Substitutions in a minibinder against Paenibacillus FliT

The target was the flagellar protein FliT from Paenibacillus.

Target sequence: MKQLIDELELKTNELLDILDNADYEEIEEFVENRQVLVDSILAEVIQHKMDPEDEQRLKVLLSHDQVIVGKIVSLKAEAQEWLQQRKRIKAQRSAYENPYSADSLLMDRRK

Starting binder: MTKEEFLSRVRRIYKAFQSFRELSDLKIRILGGYTEEEAKKAEEYFDKMEKEFEELIKEIEEA

Computed backbone of the complex, before any changes:
Amino acid sequence: MKQLIDELELKTNELLDILDNADYEEIEEFVENRQVLVDSILAEVIQHKMDPEDEQRLKVLLSHDQVIVGKIVSLKAEAQEWLQQRKRIKAQRSAYENPYSADSLLMDRRK
Amino acid sequence: MTKEEFLSRVRRIYKAFQSFRELSDLKIRILGGYTEEEAKKAEEYFDKMEKEFEELIKEIEEA
């Protein structure tokens, strides 16, 4: 049990160190490695009761999920932005539509 | 970046997101750290995000 939690902690900290610059590949690799470790932890919990210290370490470690999921959501938002930009280009190429209405709203996502 | 490249990227991070959803149920059921209210909020959040991912994928495919 403790070795699995140690390894999960190491992998999680490695991702957190680069999280701001992480891209799709780093996130995907981390999630795959994490899945293997968590599956192994579950297999041990079925056979052996987890002591309170290991349980607390795992709870703290998994609390980082929120910031990692936040990164995944930000990557989704970047894809949404790409889609809106593509729609704007299509509308401009129609050339016959009002250029000030939807384009202005869609271009300024900082609001 | 091409449409197909973006579609592939979005599908991969959607799969990654779904992995976190599966493990959230583990945290609630086995580790016992969440109230019923917190579990409900987490479920609503995951439901909303999965719907948004699916809609985004569909819109990219149609673009």

All structures and binding effects described here came from computational prediction, and none was measured.

Step 1. The binder was given F6W and L23F; predicted target binding was greatly enhanced. F6 had packed against target W82, and the larger W6 also reached target E78 and A79. F23 lay against target R34 and V38, as the leucine had, while binder F20 picked up target F30. Larger aromatic groups may have filled the interface better, although neither substitution was tested alone. This variant became the parent sequence.

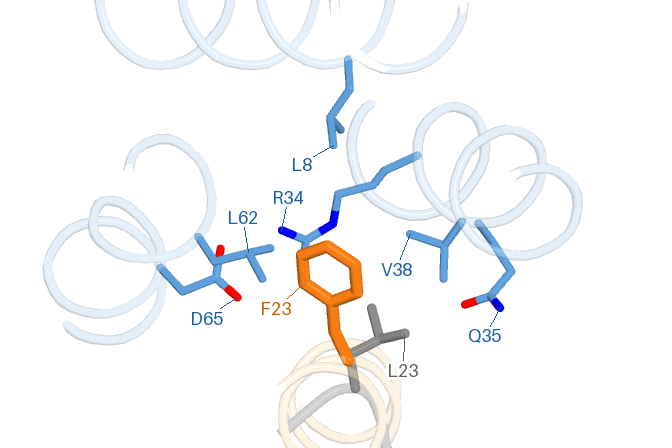
L23F beside target R34, V38, L62 and D65, with the old side chain in gray, the new one in orange and target residues in blue. Throughout, dashed lines are the polar contacts of just the one model drawn; the text follows the consensus of the predictions, so the two can differ.

Step 2. Following K3R and R12Y, the binder was predicted to bind more weakly. R3 kept the lysine's contact with target W82 but brought its positive charge near target R86. R12 had packed against target Y24 and formed a salt bridge with target E28, whereas Y12 only rested against E28. Repulsion at one site and a lost charge pair at the other were both plausible costs. The parent sequence was kept.

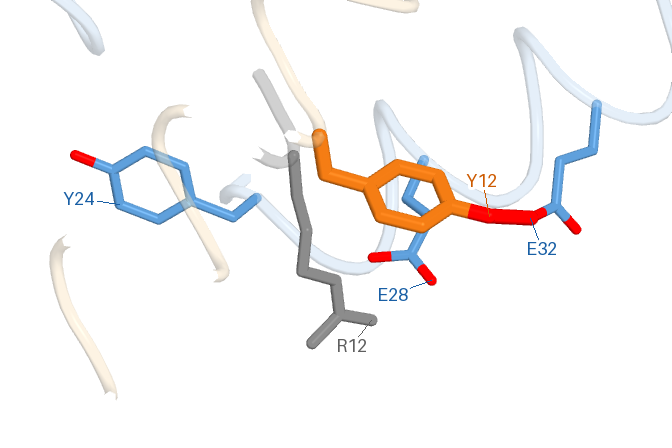
R12Y with target Y24, E28 and E32.

Step 3. Against the parent sequence, the variant with I30L, G32D, Y45F and L56T lost on predicted affinity. L30 made firmer contact with target L42, and F45 held target V69 as the tyrosine had. D32 formed a backbone hydrogen bond to target K59 but placed an acid close to target E55. T56 traded packing on target Q80 for a hydrogen bond. The like charges or the smaller, more polar side chain at 56 may have outweighed the gains, and none of the four was retained.

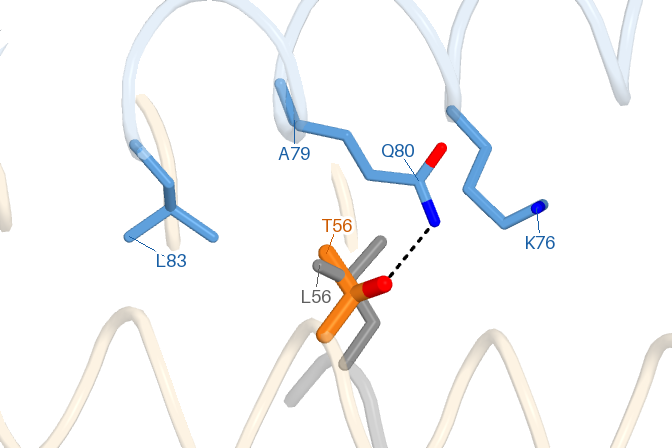
L56T with target K76, A79, Q80 and L83.

Step 4. Introduced into the parent sequence, R9E and F23Y produced a loss in predicted binding. R9 had formed salt bridges with target D23 and E78; E9 lost both and kept only the packing on target Y24. Y23 added target L62 and D65 to the phenylalanine's contacts. Reversing a charge that faced two acids seemed the likelier cause, though a cost from the new hydroxyl could not be excluded. Both substitutions were dropped.

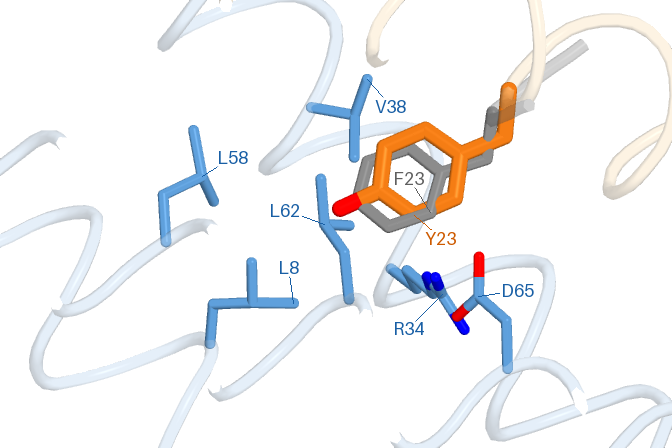
F23Y with target R34, V38, L62 and D65.

Step 5. The mutant carried F20Y and F23M; predicted target binding was diminished. F20 had occupied a largely hydrophobic pocket between target helices. Y20 hydrogen-bonded to target D65 but lost target F30, V31 and I72, suggesting that its hydroxyl drew the ring away from the nonpolar lining. M23 touched the same target residues as F23, namely R34 and V38. The parent sequence stood.

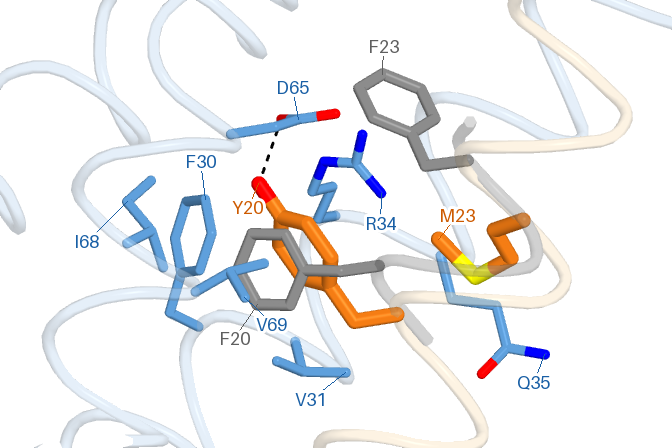
F20Y and F23M with target F30, V31, R34, D65, I68 and V69.

Step 6. Following W6M, R12H, A16S and F17M, the binder was expected to bind more strongly. M6 kept target A79 and W82 but gave up E78. H12 replaced the salt bridge to target E28 with a hydrogen bond and packing, and stayed against target Y24. S16, like the alanine, only grazed the target, and M17 preserved contact with target V69 and I72. The backbone of binder M1 gained a hydrogen bond to target W82. These contacts did not single out a cause, and all four substitutions entered the parent sequence.

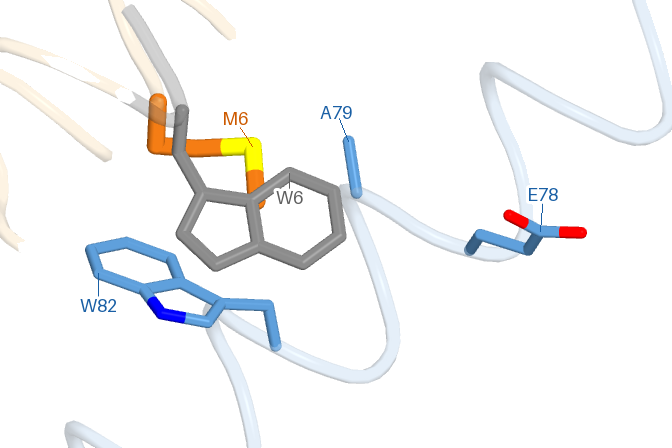
W6M with target E78, A79 and W82.

Step 7. Compared with the parent sequence, the M1Q, K3D, Y34A and E52F variant lost heavily on predicted affinity. D3 turned a like-charge approach to target R86 into a salt bridge, but Q1 lost the backbone hydrogen bond to target W82, and A34 gave up a faint contact with target K59. F52 could only pack against target K76, where E52 had formed a salt bridge. The new charge pair apparently could not offset these losses, and the variant was discarded.

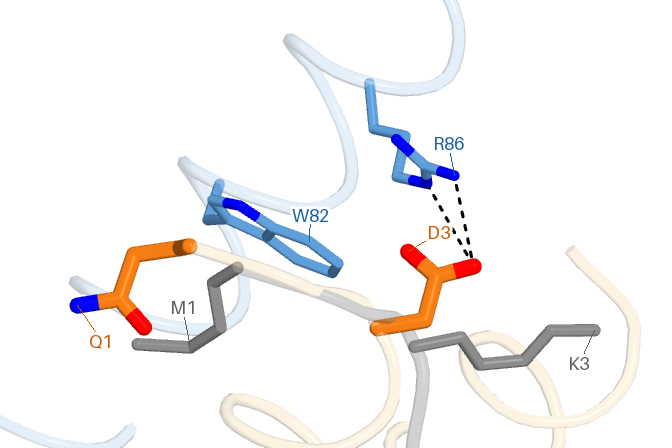
K3D and M1Q with target W82 and R86.

Step 8. In the parent sequence, H12R and M17W produced a loss in expected binding. R12 restored the salt bridge with target E28 in place of the histidine's packing and hydrogen bond. W17 kept target I72 but lost V69, and binder Y45 and F53 lost their contacts with V69 and I72, respectively. The bulky indole may have disturbed this shared hydrophobic patch, although the return to arginine could also have contributed. Neither substitution was kept.

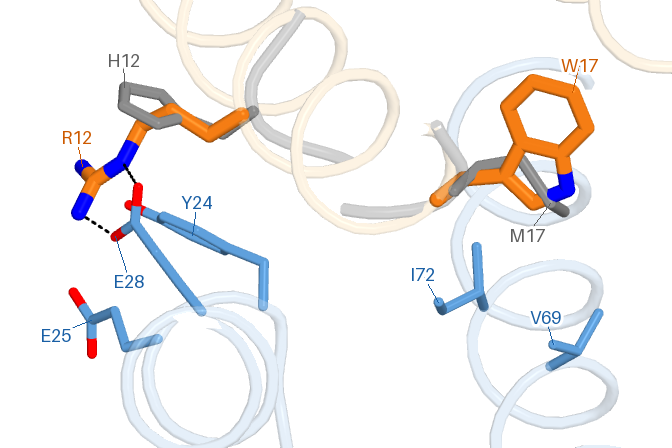
H12R and M17W with target Y24, E28, V69 and I72.

Step 9. The binder received F20L, E52D, F53M and E62D; predicted target binding was diminished. L20 stayed in the pocket but no longer reached target F30 or D65, and M53 kept target K76 while losing I72. D52 preserved the salt bridge to K76, and position 62 remained marginal. Thinner packing where the two rings had been was a possible explanation, though no one substitution could be blamed. The parent sequence was unchanged.

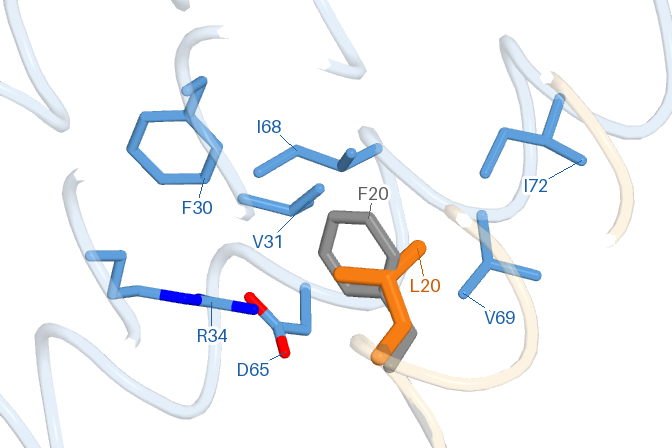
F20L with target F30, V31, D65, I68, V69 and I72.

Step 10. Following K3Q, F53E, L56M and A63Y, the binder was predicted to bind far more weakly. Q3 removed the like charge near target R86, M56 added target A79, and Y63 spread across target L83, R86, K87 and K90. However, E53 made no stable contact where F53 had packed against target I72 and K76. Placing a carboxylate at this nonpolar contact probably cost more than the peripheral gains returned. The set was rejected.

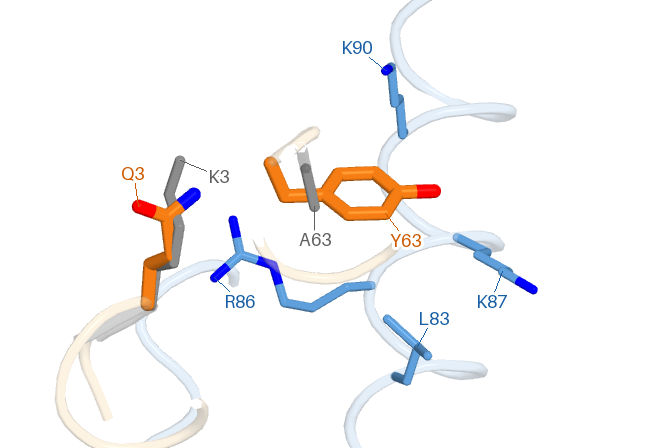
A63Y and K3Q with target L83, R86, K87 and K90, the old binder overlaid on the new pose.

Step 11. Against the parent sequence, the K27M and L56I variant won on predicted affinity. K27 had packed against target L62, and M27 reached both L58 and L62, a pair of leucines plausibly better suited to an uncharged side chain. I56 kept target Q80 and added K76. Elsewhere, binder F20 gained target I27, binder F23 gained target D65, and binder L31 gained target M50. The two substitutions shared the credit and were carried into the parent sequence.

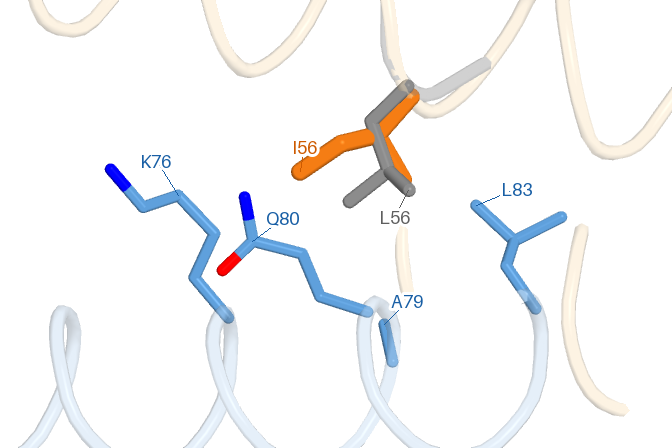
L56I with target K76, A79, Q80 and L83.

Step 12. Added to the parent sequence, S16Y and L26M produced a large loss in predicted binding. S16 had made only glancing contacts, whereas Y16 hydrogen-bonded to target E28 and packed against E28 and V31. M26 held target L42 as before. Meanwhile, binder F20 lost target I27 and F30, and binder R9 lost its salt bridge to target D23. The tyrosine may have been too large for the gap and propped the helix away from its main contacts. Both substitutions were discarded.

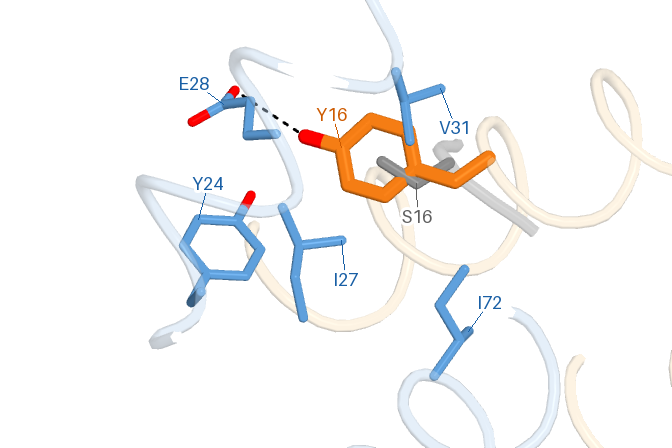
S16Y with target I27, E28, V31 and I72.

Step 13. The mutant carried S24N and I30L; predicted target binding was essentially preserved. N24 packed against target L62, which the serine had only brushed. L30 engaged target V45 and M50, where the isoleucine had made little contact, but binder L31 lost M50. One leucine seemed partly to take over from the other, and the parent sequence was retained.

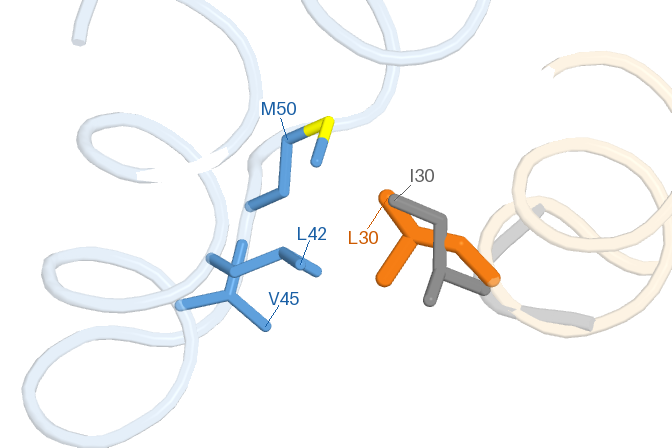
I30L with target L42, V45 and M50.

Step 14. Following F53P and I60L, the binder was expected to bind much more weakly. L60 kept the isoleucine's contacts with target W82 and L83. P53 lost target I72 and scarcely reached K76. Proline also lacks the backbone hydrogen-bond donor that a helix needs, so distortion of the binder's second helix was a likely added cost. Neither substitution was carried forward.

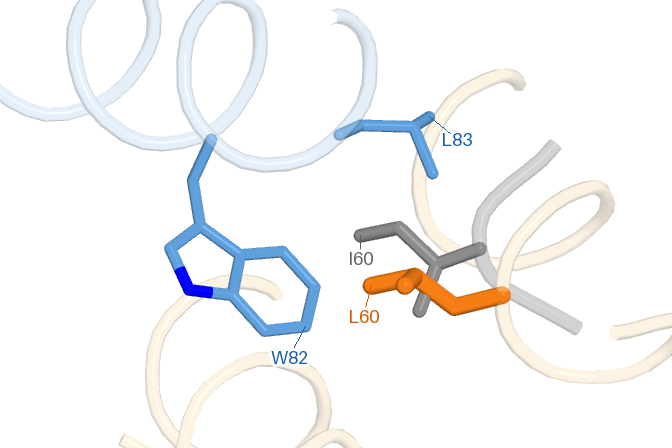
I60L with target W82 and L83.

Step 15. Relative to the parent sequence, the F20Y and F53L variant lost by a wide margin on predicted affinity. Of the broad pocket that F20 had filled, Y20 touched only target D65 and V69. L53 kept target K76 but lost I72. As in step 5, the tyrosine withdrew from the hydrophobic lining, which suggested that the pocket tolerated a hydroxyl poorly. The parent sequence stayed in place.

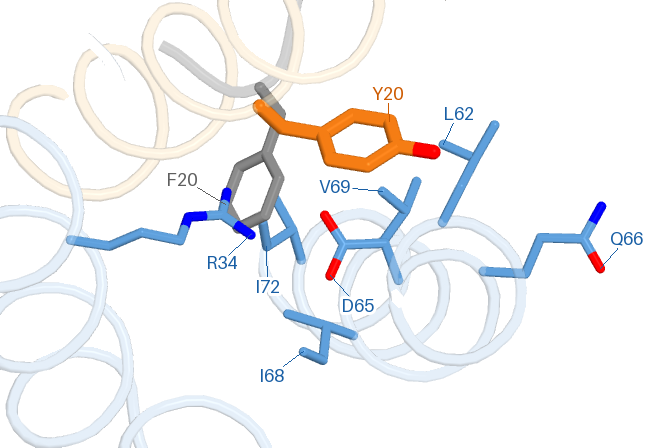
F20Y with target R34, D65, I68, V69 and I72.

Step 16. Introduced together, M17F, F20L, F53L and E59R produced no clear net change in predicted binding. L20 kept only target V31 and I68, L53 lost target I72, and R59 lost the salt bridge to target K87. F17 added target V69 to the methionine's contact with I72, and binder F23 reached target L8. These gains may have compensated, but the contacts did not fully explain the tie. Since F53L was tolerated here, F20Y looked the likelier liability in step 15. The parent sequence was kept.

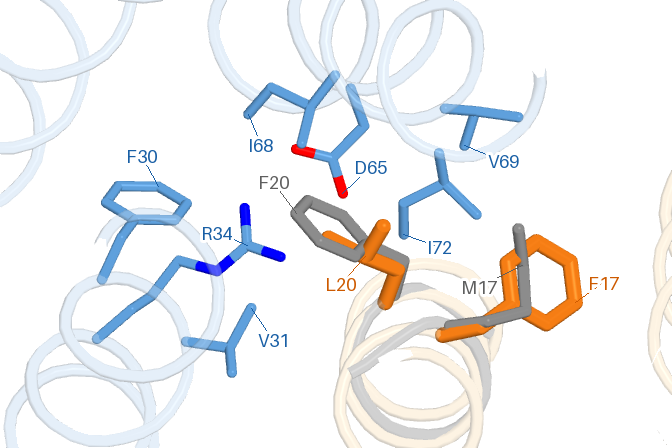
F20L and M17F with target V31, I68, V69 and I72.

Step 17. The binder was given M1P and I30L; predicted target binding was about the same. P1 retained the backbone hydrogen bond to target W82 and also packed against it. L30 again reached target V45 and M50, while binder G32 lost its backbone hydrogen bond to target K59. As in step 13, extra contact at the edge brought no evident benefit, and the substitutions were not adopted.

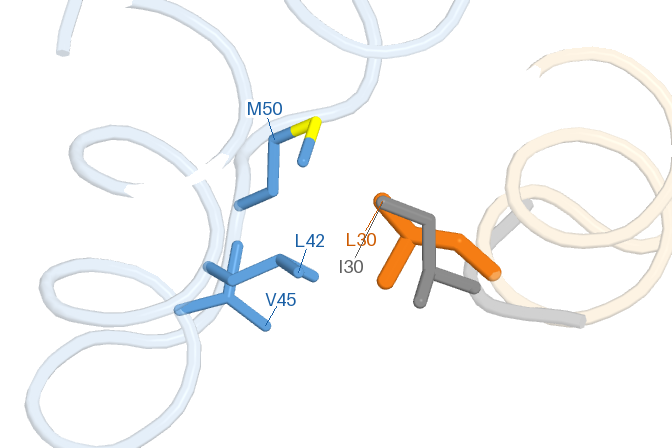
I30L with target L42, V45 and M50.

The best design overall came from step 11. It differed from the start by F6M, R12H, A16S, F17M, L23F, K27M and L56I, had a confidently modelled interface, and was predicted to bind far more strongly.

Final binder: MTKEEMLSRVRHIYKSMQSFREFSDLMIRILGGYTEEEAKKAEEYFDKMEKEFEEIIKEIEEA

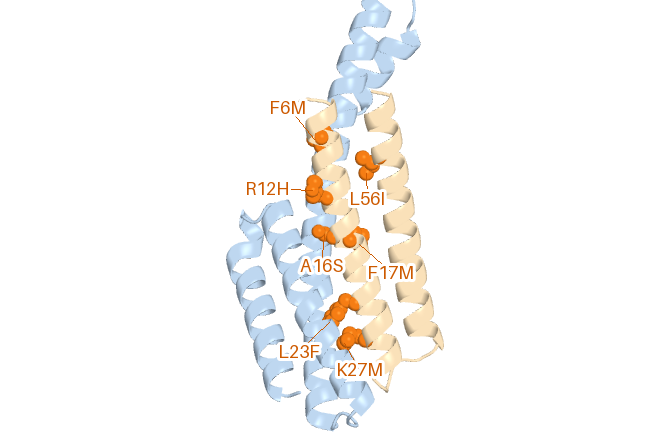
The final complex, with the target in pale blue, the binder in pale orange and the side chains that differ from the start as orange spheres.

The predictions favored a hydrophobic face centered on binder F20, in the pocket lined by target I27, F30, V31, I68, V69 and I72. Leucine there was tolerated in only one combination, and both tyrosine variants lost. Around it, the favored binder residues were F23 against target R34 and V38, M27 against target L58 and L62, methionine or phenylalanine at 17 against target I72, and M6 against target W82. On the second helix, the predictions favored a large nonpolar residue at 53 and I56 beside target K76 and Q80.

At the rim, they favored binder R9 between target D23 and E78, binder H12 against target Y24 and E28, and an acid at 52 facing target K76. They argued against bulk at 16, tryptophan at 17, charge or proline at 53, and like charges facing each other. Because substitutions were always made in groups, these preferences remained inferences, but added peripheral contacts seldom helped when the central packing was disturbed.